# Engineering a nanobody against a catfish chemokine-like protein

A lysine stands in a largely hydrophobic loop of this target, flanked by a methionine and a phenylalanine. It offers a binder three kinds of contact: a positive tip, a nonpolar stem and a backbone that can form hydrogen bonds. The target is the chemokine interleukin-8-like domain-containing protein of Tachysurus vachellii, possibly just one domain of it, and the binder is a nanobody (VHH).

Target sequence: MTEGLFIQQPRCKCTKTIPMKFPDHLIVKMEKFQPGPHCKNTEIIATVKLIKLFTRCLNPDDVQVQNALKRRNLV

Starting nanobody: QVQLVESGGGLVRTGGSLRLSCAASGSVNEFFIFKWYRQAPGLQREWIATIVSSSNIDYASSVEGRFTGSRENEETVYLYLNNLEPEDTAVYYCEVLDIEPYEDYWGQGTQVTVSS

Predicted starting complex, target first:
């Protein structure tokens, strides 16, 4: 259960991030959220497809995450 | 808990072939991504291949065309080593990345030795 769905604080969507250890082509959706009034962090949220869909917050400082953003013109 | 066992290593002559196996057991699920690495003495571990499914396999350029990965099922993958050369001598390691929970596991390795 995510706290952000029913609780205003904290306002960030991501409580933890992961490095990108899976192949890029498994990402079916990638969104970059800029810092704003609700969250001071850049947030990278990816939907990853294996057998089913998984949504994960990615570490913006991870080199593979940055490469994936560049490939999608999200930098 | 996931345990990985690599097997199939051994001594082979230059030009020979081997088949390596990696079998996962324990809390095995369908979300595993298998990877192969190798490490020669005194060198850093080198990525060889990533096996997502039987039709979704990526290879390092150093081995592409000579090594072929395959996936038998959710628990077992193979790496076929063809046209082996002395520089392929290394301990070959299997890694599994579980997507849920986000964890990885490593085997103990299997030795491949290629003689002239």

All structures and binding outcomes here are computational estimates, and none has been measured. Residues are numbered sequentially along each chain, not by an antibody scheme.

That lysine is the target's Lys21. Its loop, running from Ile18 to Pro23, leads into a helix bearing His25 and Leu26. A second stretch of the target supplies Val48, Leu50, Ile51, Lys52, Phe54 and Arg56. The nanobody meets this surface with all three CDRs. Each variant is made from, and compared with, the best design so far, called the baseline.

## N29S

The binder's Asn29, in CDR1, makes no lasting contact with the target. With N29S, the binder is predicted to grip the target better, and this variant becomes the baseline. Ser29 makes no lasting contact either, so the contacts do not explain the gain.

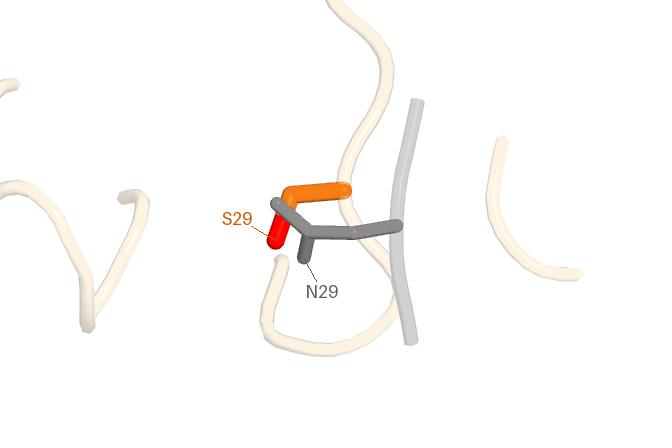
N29S, with no target residue near enough to draw; in the close-ups, old side chains are gray, new ones orange and target residues blue. Each close-up shows one of several predicted models, with close polar atoms joined by dashes; the discussion ignores those that don't recur across predictions.

## E100L

Glu100 in CDR3 forms a salt bridge with the target's Arg56. The computed binding call for E100L is a large loss, and Glu100 stays. Leucine only grazes the arginine. It is similar in size to glutamate but uncharged, which suggests that the negative charge is what suits this position.

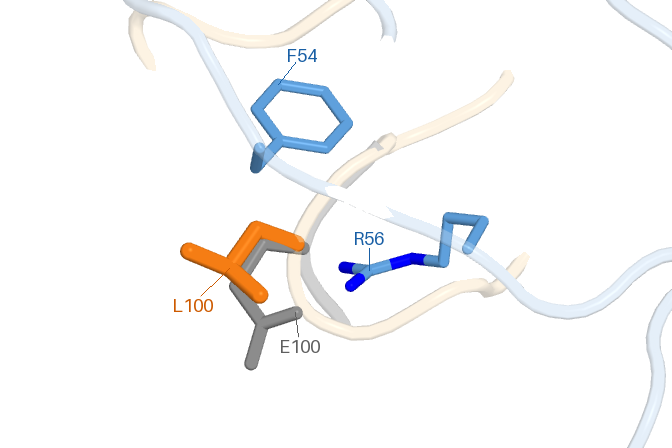
E100L beside the target's Phe54 and Arg56.

## T50N/Y102I

The binder's Thr50, in CDR2, rests against the target's Pro23. Tyr102 in CDR3 lies against the target's Ile18, Lys21 and Phe22 and hydrogen-bonds to the backbone of Pro19 and Lys21. T50N/Y102I is predicted to fall far below the baseline and is dropped. No reliable binding arrangement emerges. Isoleucine cannot make tyrosine's side-chain hydrogen bonds, a plausible cause, although T50N may also contribute.

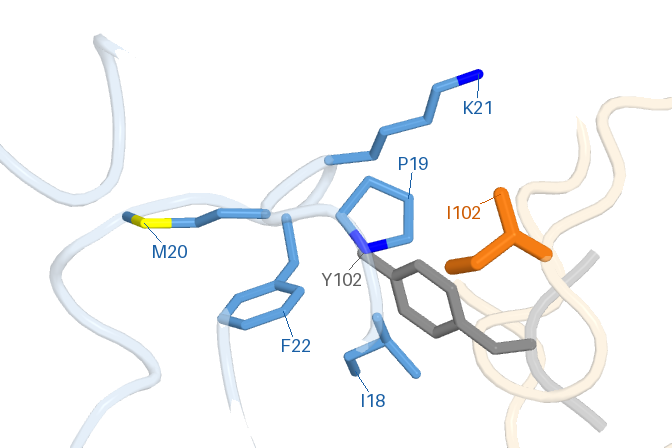
Y102I beside the target's Ile18, Pro19, Met20, Lys21 and Phe22.

## F31L/L97T

Phe31 in CDR1 covers the target's Ile51, Lys52 and Phe54, while Leu97 in CDR3 sits against its Lys21 and Phe22. With F31L/L97T, the modelled grip is much weaker, so neither mutation is kept.

The binder shifts on the target. Leu31 meets the target's Leu50 and Phe54, and Thr97 scarcely reaches Lys21. The binder's Glu30 gains a salt bridge to the target's Lys52, but its Lys35 loses a hydrogen bond to the Lys21 backbone. Two smaller side chains probably fill the interface less well, though their effects cannot be separated.

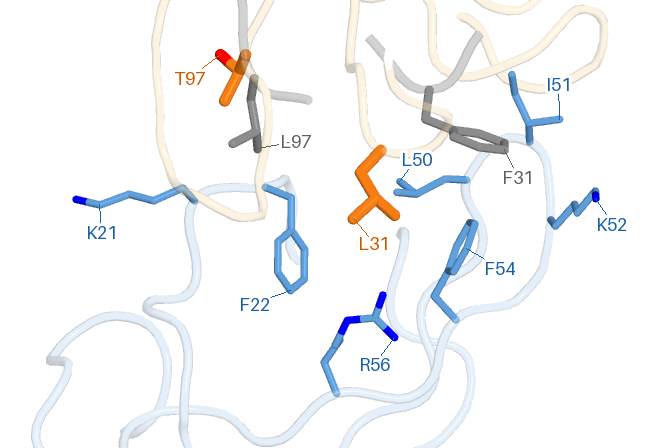
F31L/L97T among the target's Lys21, Phe22, Leu50, Ile51, Lys52, Phe54 and Arg56.

## N56D/L97F

The binder's Asn56, in CDR2, touches and hydrogen-bonds to the target's His25, and Leu97 contacts the target's Lys21 and Phe22. The predicted binding call for N56D/L97F is essentially no change, and the baseline stands. Both replacements preserve those contacts, which probably explains the tie. New contacts from the binder's Ile99 and Tyr102 to the target's Val48 and Arg56, respectively, bring no evident benefit.

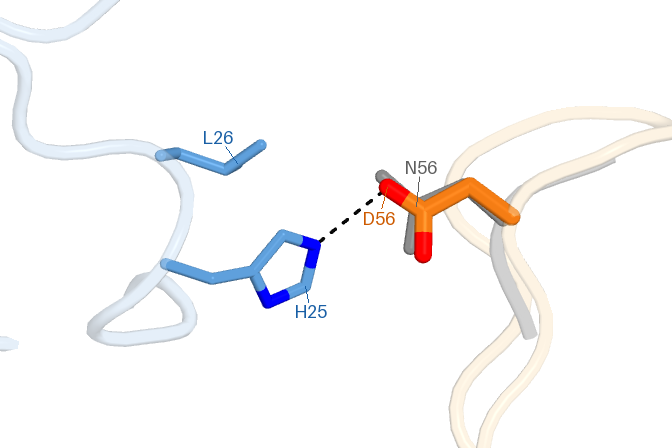
N56D beside the target's His25 and Leu26.

## S53G

Ser53 in CDR2 has no persistent partner on the target. S53G is predicted to underperform the baseline by a wide margin and is discarded. The model cannot place the binder with confidence. No lost contact accounts for this, but glycine's flexibility might unsettle the loop.

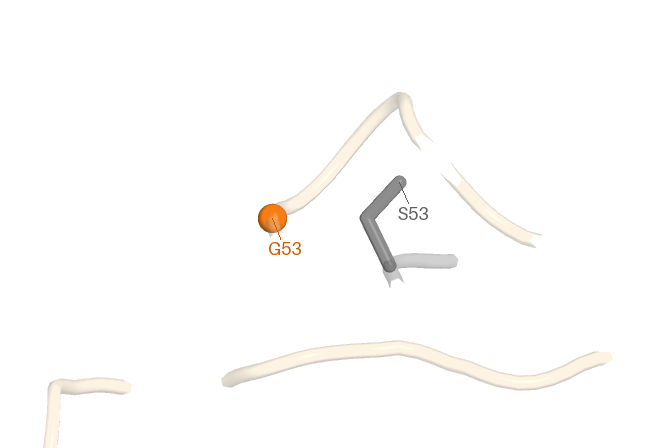
S53G, with no target residue near enough to draw.

## D104E

Asp104 in CDR3 forms a salt bridge with the target's Lys21. With D104E, the binder is expected to hold the target far less well, and aspartate is retained. The variant yields no dependable complex. Glutamate keeps the charge but adds one methylene group, so this position appears sensitive to length.

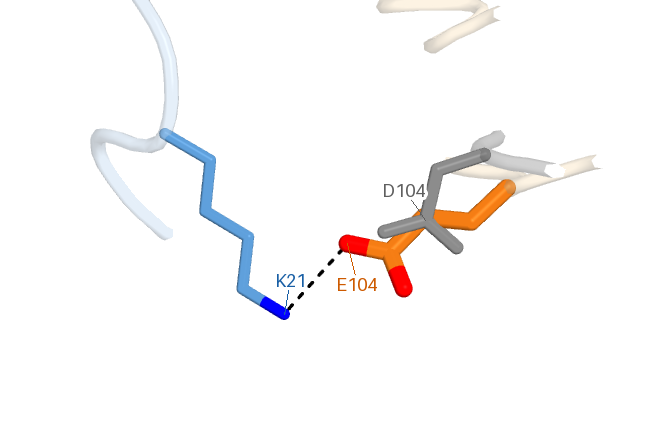
D104E beside the target's Lys21.

## S29N/P101D

Neither Ser29 in CDR1 nor Pro101 in CDR3 touches the target consistently. The computed call for S29N/P101D is a heavy loss, and both mutations are dropped. The binder finds no convincing placement. Because the starting design forms a complex with Asn29, suspicion falls on P101D. Proline may hold the backbone in shape between the binder's Glu100 and Tyr102.

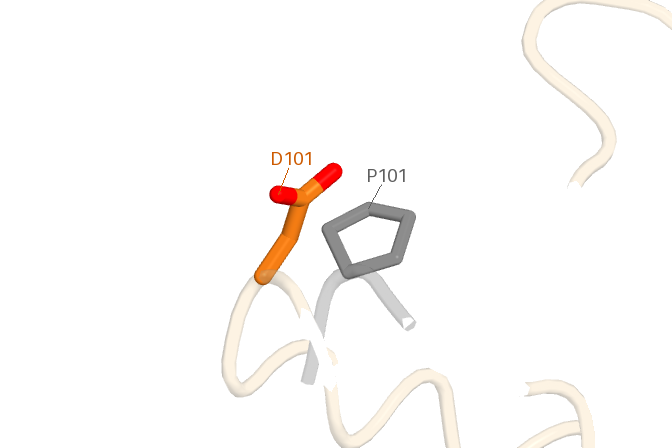
P101D, with no target residue near enough to draw.

## N56L

In this baseline, the binder's Asn56 still hydrogen-bonds to the target's His25. N56L is predicted to trail the baseline badly and is not adopted. Leucine touches the histidine but cannot hydrogen-bond to it. Farther off, the binder's Tyr102 gains contact with the target's Pro19, while its Ile99 loses a backbone hydrogen bond to the target's Arg56. The two missing bonds probably explain the loss in this setting.

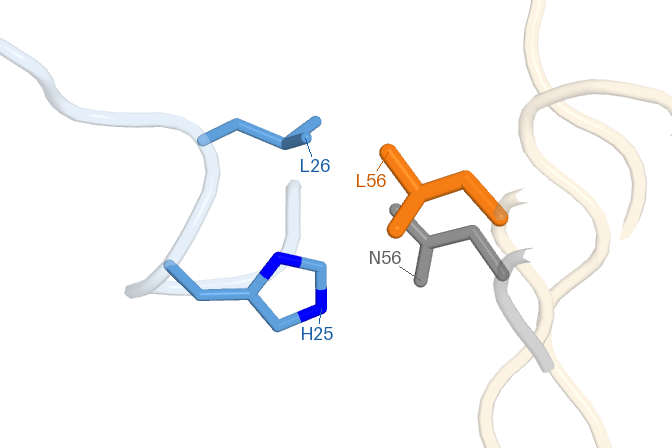
N56L beside the target's His25 and Leu26.

## V52I/I99F

The binder's Val52, in CDR2, contacts the target's Leu26. Ile99 in CDR3 lies on the target's Leu50 and Phe54, with its backbone bonded to Arg56. With V52I/I99F, the predicted grip improves, and the pair enters the baseline.

Ile52 keeps the Leu26 contact, while Phe99 keeps its predecessor's contacts and also reaches the target's Phe22. Fuller hydrophobic packing is a likely reason, though neither mutation can be credited alone. The gain comes despite a few lost contacts, including the hydrogen bond from the binder's Asn56 to His25.

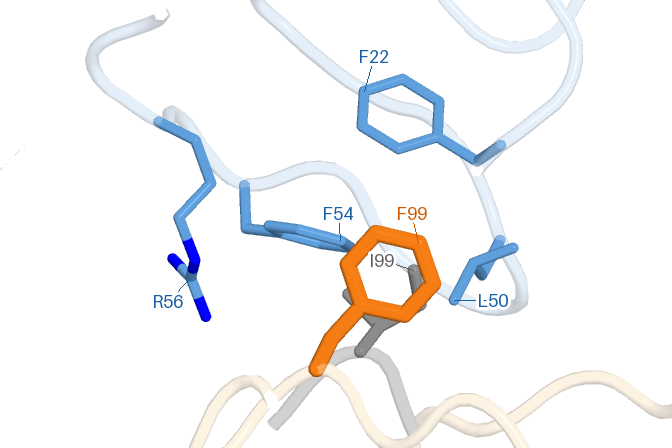
I99F among the target's Phe22, Leu50, Phe54 and Arg56.

## F31Y

The binder's Phe31 now touches the target's Leu50, Lys52 and Phe54. The modelled binding call for F31Y is a gain, and it is carried forward. Tyr31 covers the target's Ile51, Lys52 and Phe54. The binder's Glu30, Ile33 and Ile52 also regain contact with the target's Ile51, Leu50 and Pro23, respectively. No hydrogen bond to the target appears for the new hydroxyl, so the benefit may come from better seating of the ring and its neighbours.

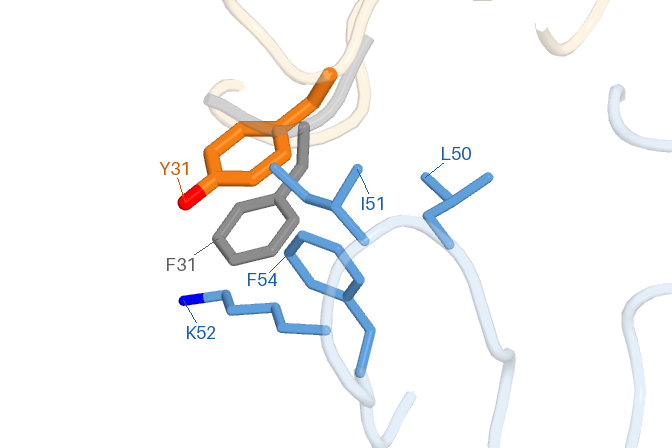
F31Y beside the target's Leu50, Ile51, Lys52 and Phe54.

## I33M

Ile33 in CDR1 leans on the target's Leu50. I33M is predicted to underperform the baseline, so isoleucine stays. Methionine reaches instead to the target's Phe22 and Pro23. The binder's Glu30 and Tyr31 both leave the target's Ile51, although Glu30 gains a salt bridge to its Lys52. The longer, flexible side chain seems to disturb the surrounding fit.

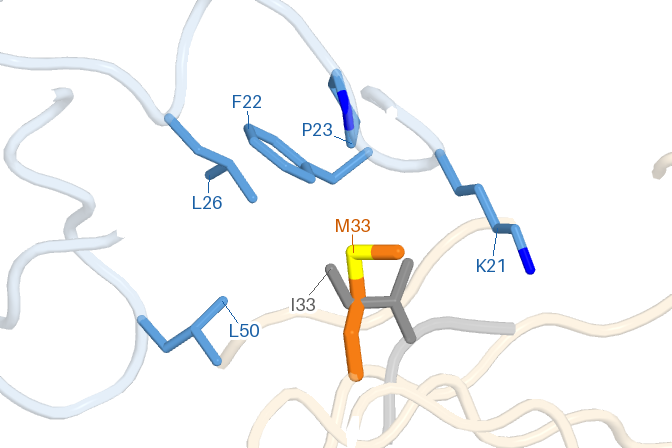
I33M among the target's Lys21, Phe22, Pro23, Leu26 and Leu50.

## F99Y

The binder's Phe99 nestles among the target's Phe22, Val48, Leu50 and Phe54, its backbone bonded to Arg56. With F99Y, the computed grip is far poorer, and the mutation is set aside. No trustworthy complex is obtained. The added hydroxyl would probably be crowded or left without a polar partner, a different environment from the one it meets at binder position 31.

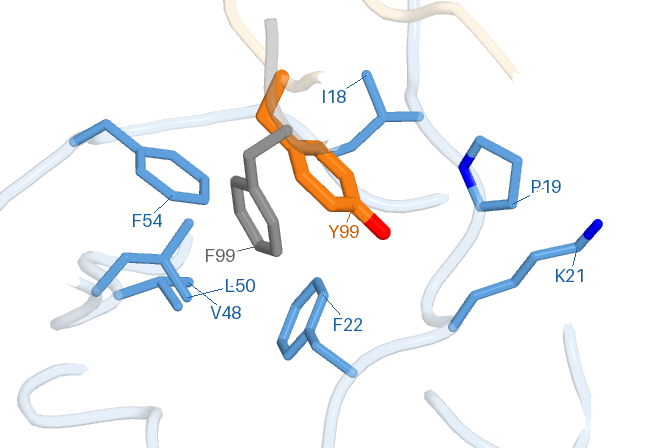
F99Y among the target's Ile18, Pro19, Lys21, Phe22, Val48, Leu50 and Phe54.

## D104Y

The binder's Asp104 both lies against the target's Lys21 and pairs with its charge. The predicted call for D104Y is a large loss, leaving the baseline unchanged. Tyrosine still touches the lysine but forms no salt bridge. Other contacts also go, including a salt bridge from the binder's Glu100 to the target's Lys52. Lost charge and added bulk may both contribute.

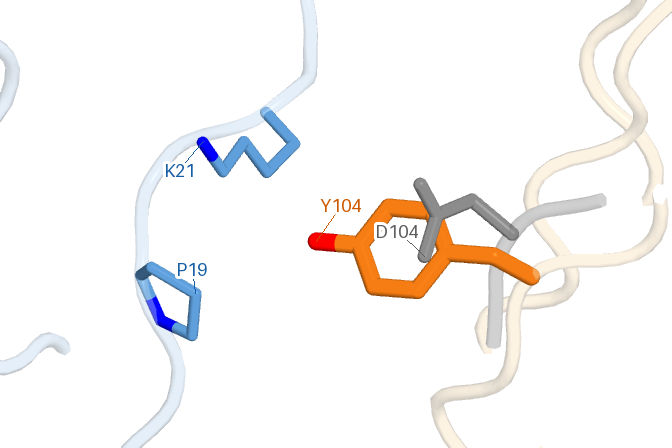
D104Y beside the target's Pro19 and Lys21.

## N56L revisited

The binder's Asn56 now only brushes the target's His25 and Leu26. This time N56L is predicted to roughly match the baseline, and it is not taken up. Leucine settles against His25. Asparagine no longer has a hydrogen bond to give up, which probably explains why the same mutation is costly earlier and neutral here.

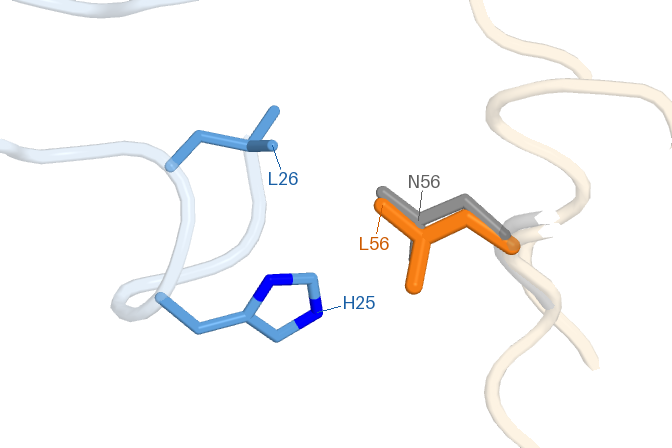
N56L in the updated baseline, beside the target's His25 and Leu26.

## I52V/L97F

The binder's Ile52 spans the target's Pro23 and Leu26, and its Leu97 contacts Lys21 and Phe22. With I52V/L97F, the binder is expected to grip much more weakly, and both mutations are rejected.

Val52 loses Pro23, Phe97 loses Phe22, and the binder's Asp58 leaves the target's His25. Phe97 was tolerated alongside N56D, but it may fit less well now that Phe99 also reaches Phe22. The shorter valine could equally be responsible.

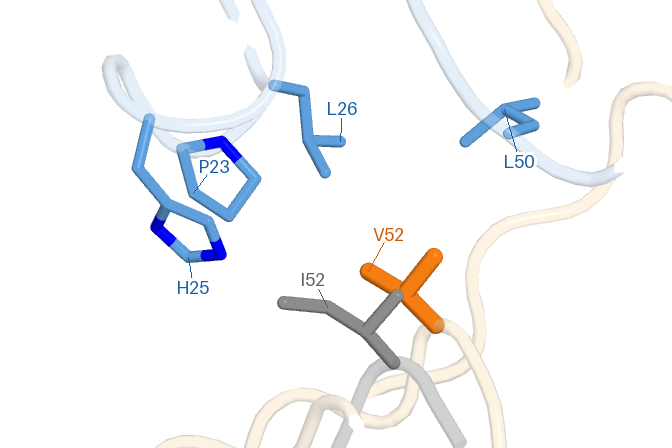
I52V near the target's Pro23, His25, Leu26 and Leu50.

## D104G

This mutation removes the side chain of the binder's Asp104, which contacts and salt-bridges the target's Lys21. The computed call for D104G is a loss, and Asp104 remains. Glycine makes no lasting contact. The penalty is milder than with glutamate or tyrosine, suggesting that losing the salt bridge is costly and that an oversized side chain costs more.

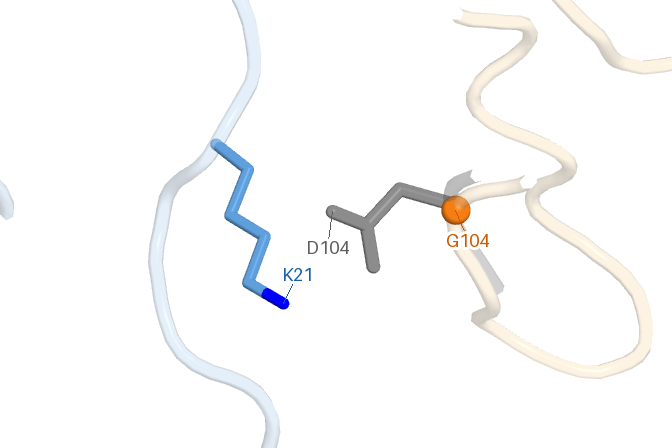
D104G beside the target's Lys21.

## Y102L

The binder's Tyr102 touches the target's Ile18, Pro19, Lys21 and Phe22 and hydrogen-bonds to the backbone of Pro19 and Lys21. Y102L is predicted to fall well short of the baseline and is not kept. Leucine retains only the Ile18 contact. Made alone, this mutation supports the inference from T50N/Y102I that an aliphatic side chain cannot replace tyrosine's ring and hydroxyl.

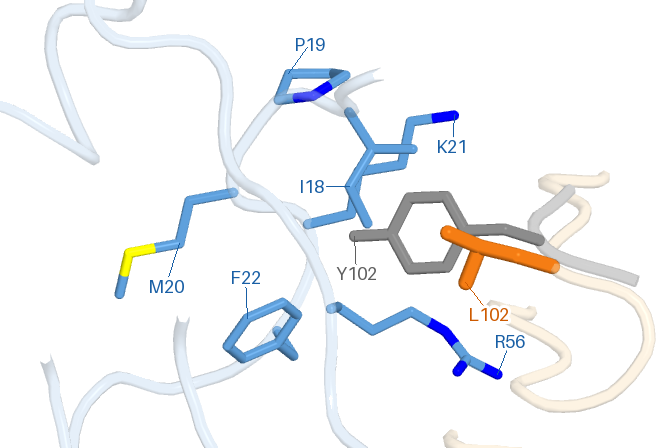
Y102L near the target's Ile18, Pro19, Met20, Lys21, Phe22 and Arg56.

## The final design

The best design carries N29S/F31Y/V52I/I99F. It is predicted to bind far better than the starting nanobody, and its interface is modelled with confidence.

Final nanobody: QVQLVESGGGLVRTGGSLRLSCAASGSVSEYFIFKWYRQAPGLQREWIATIISSSNIDYASSVEGRFTGSRENEETVYLYLNNLEPEDTAVYYCEVLDFEPYEDYWGQGTQVTVSS

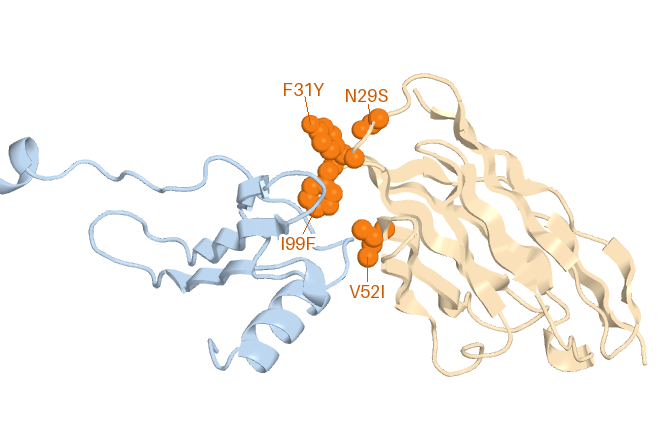
The final complex, with the target pale blue, the binder pale orange and the side chains that differ from the start as orange spheres.

## What this target wants from a binder

The predictions favor a binder that surrounds the target's Lys21. A short acid at binder position 104 meets its charge, Leu97 lies alongside it, and Lys35 and Tyr102 hydrogen-bond to its backbone. A second acid, Glu100, pairs with the target's Lys52 and Arg56.

The modelled hydrophobic surface suits phenylalanine at binder position 99, among the target's Phe22, Val48, Leu50 and Phe54, and tyrosine at 31, over its Ile51, Lys52 and Phe54. Isoleucines at binder positions 33 and 52 complete the packing, while the binder's Asp58 hydrogen-bonds to the target's His25.

The predictions argue against a hydroxyl at binder position 99, methionine at 33, aliphatic residues at 102, removing either CDR3 acid, or lengthening the one at 104. Position 56 appears to need a polar side chain only while it bonds to His25. Even residues outside the contact surface deserve care: the models favor serine at 29 and suggest leaving Ser53 and Pro101 in place.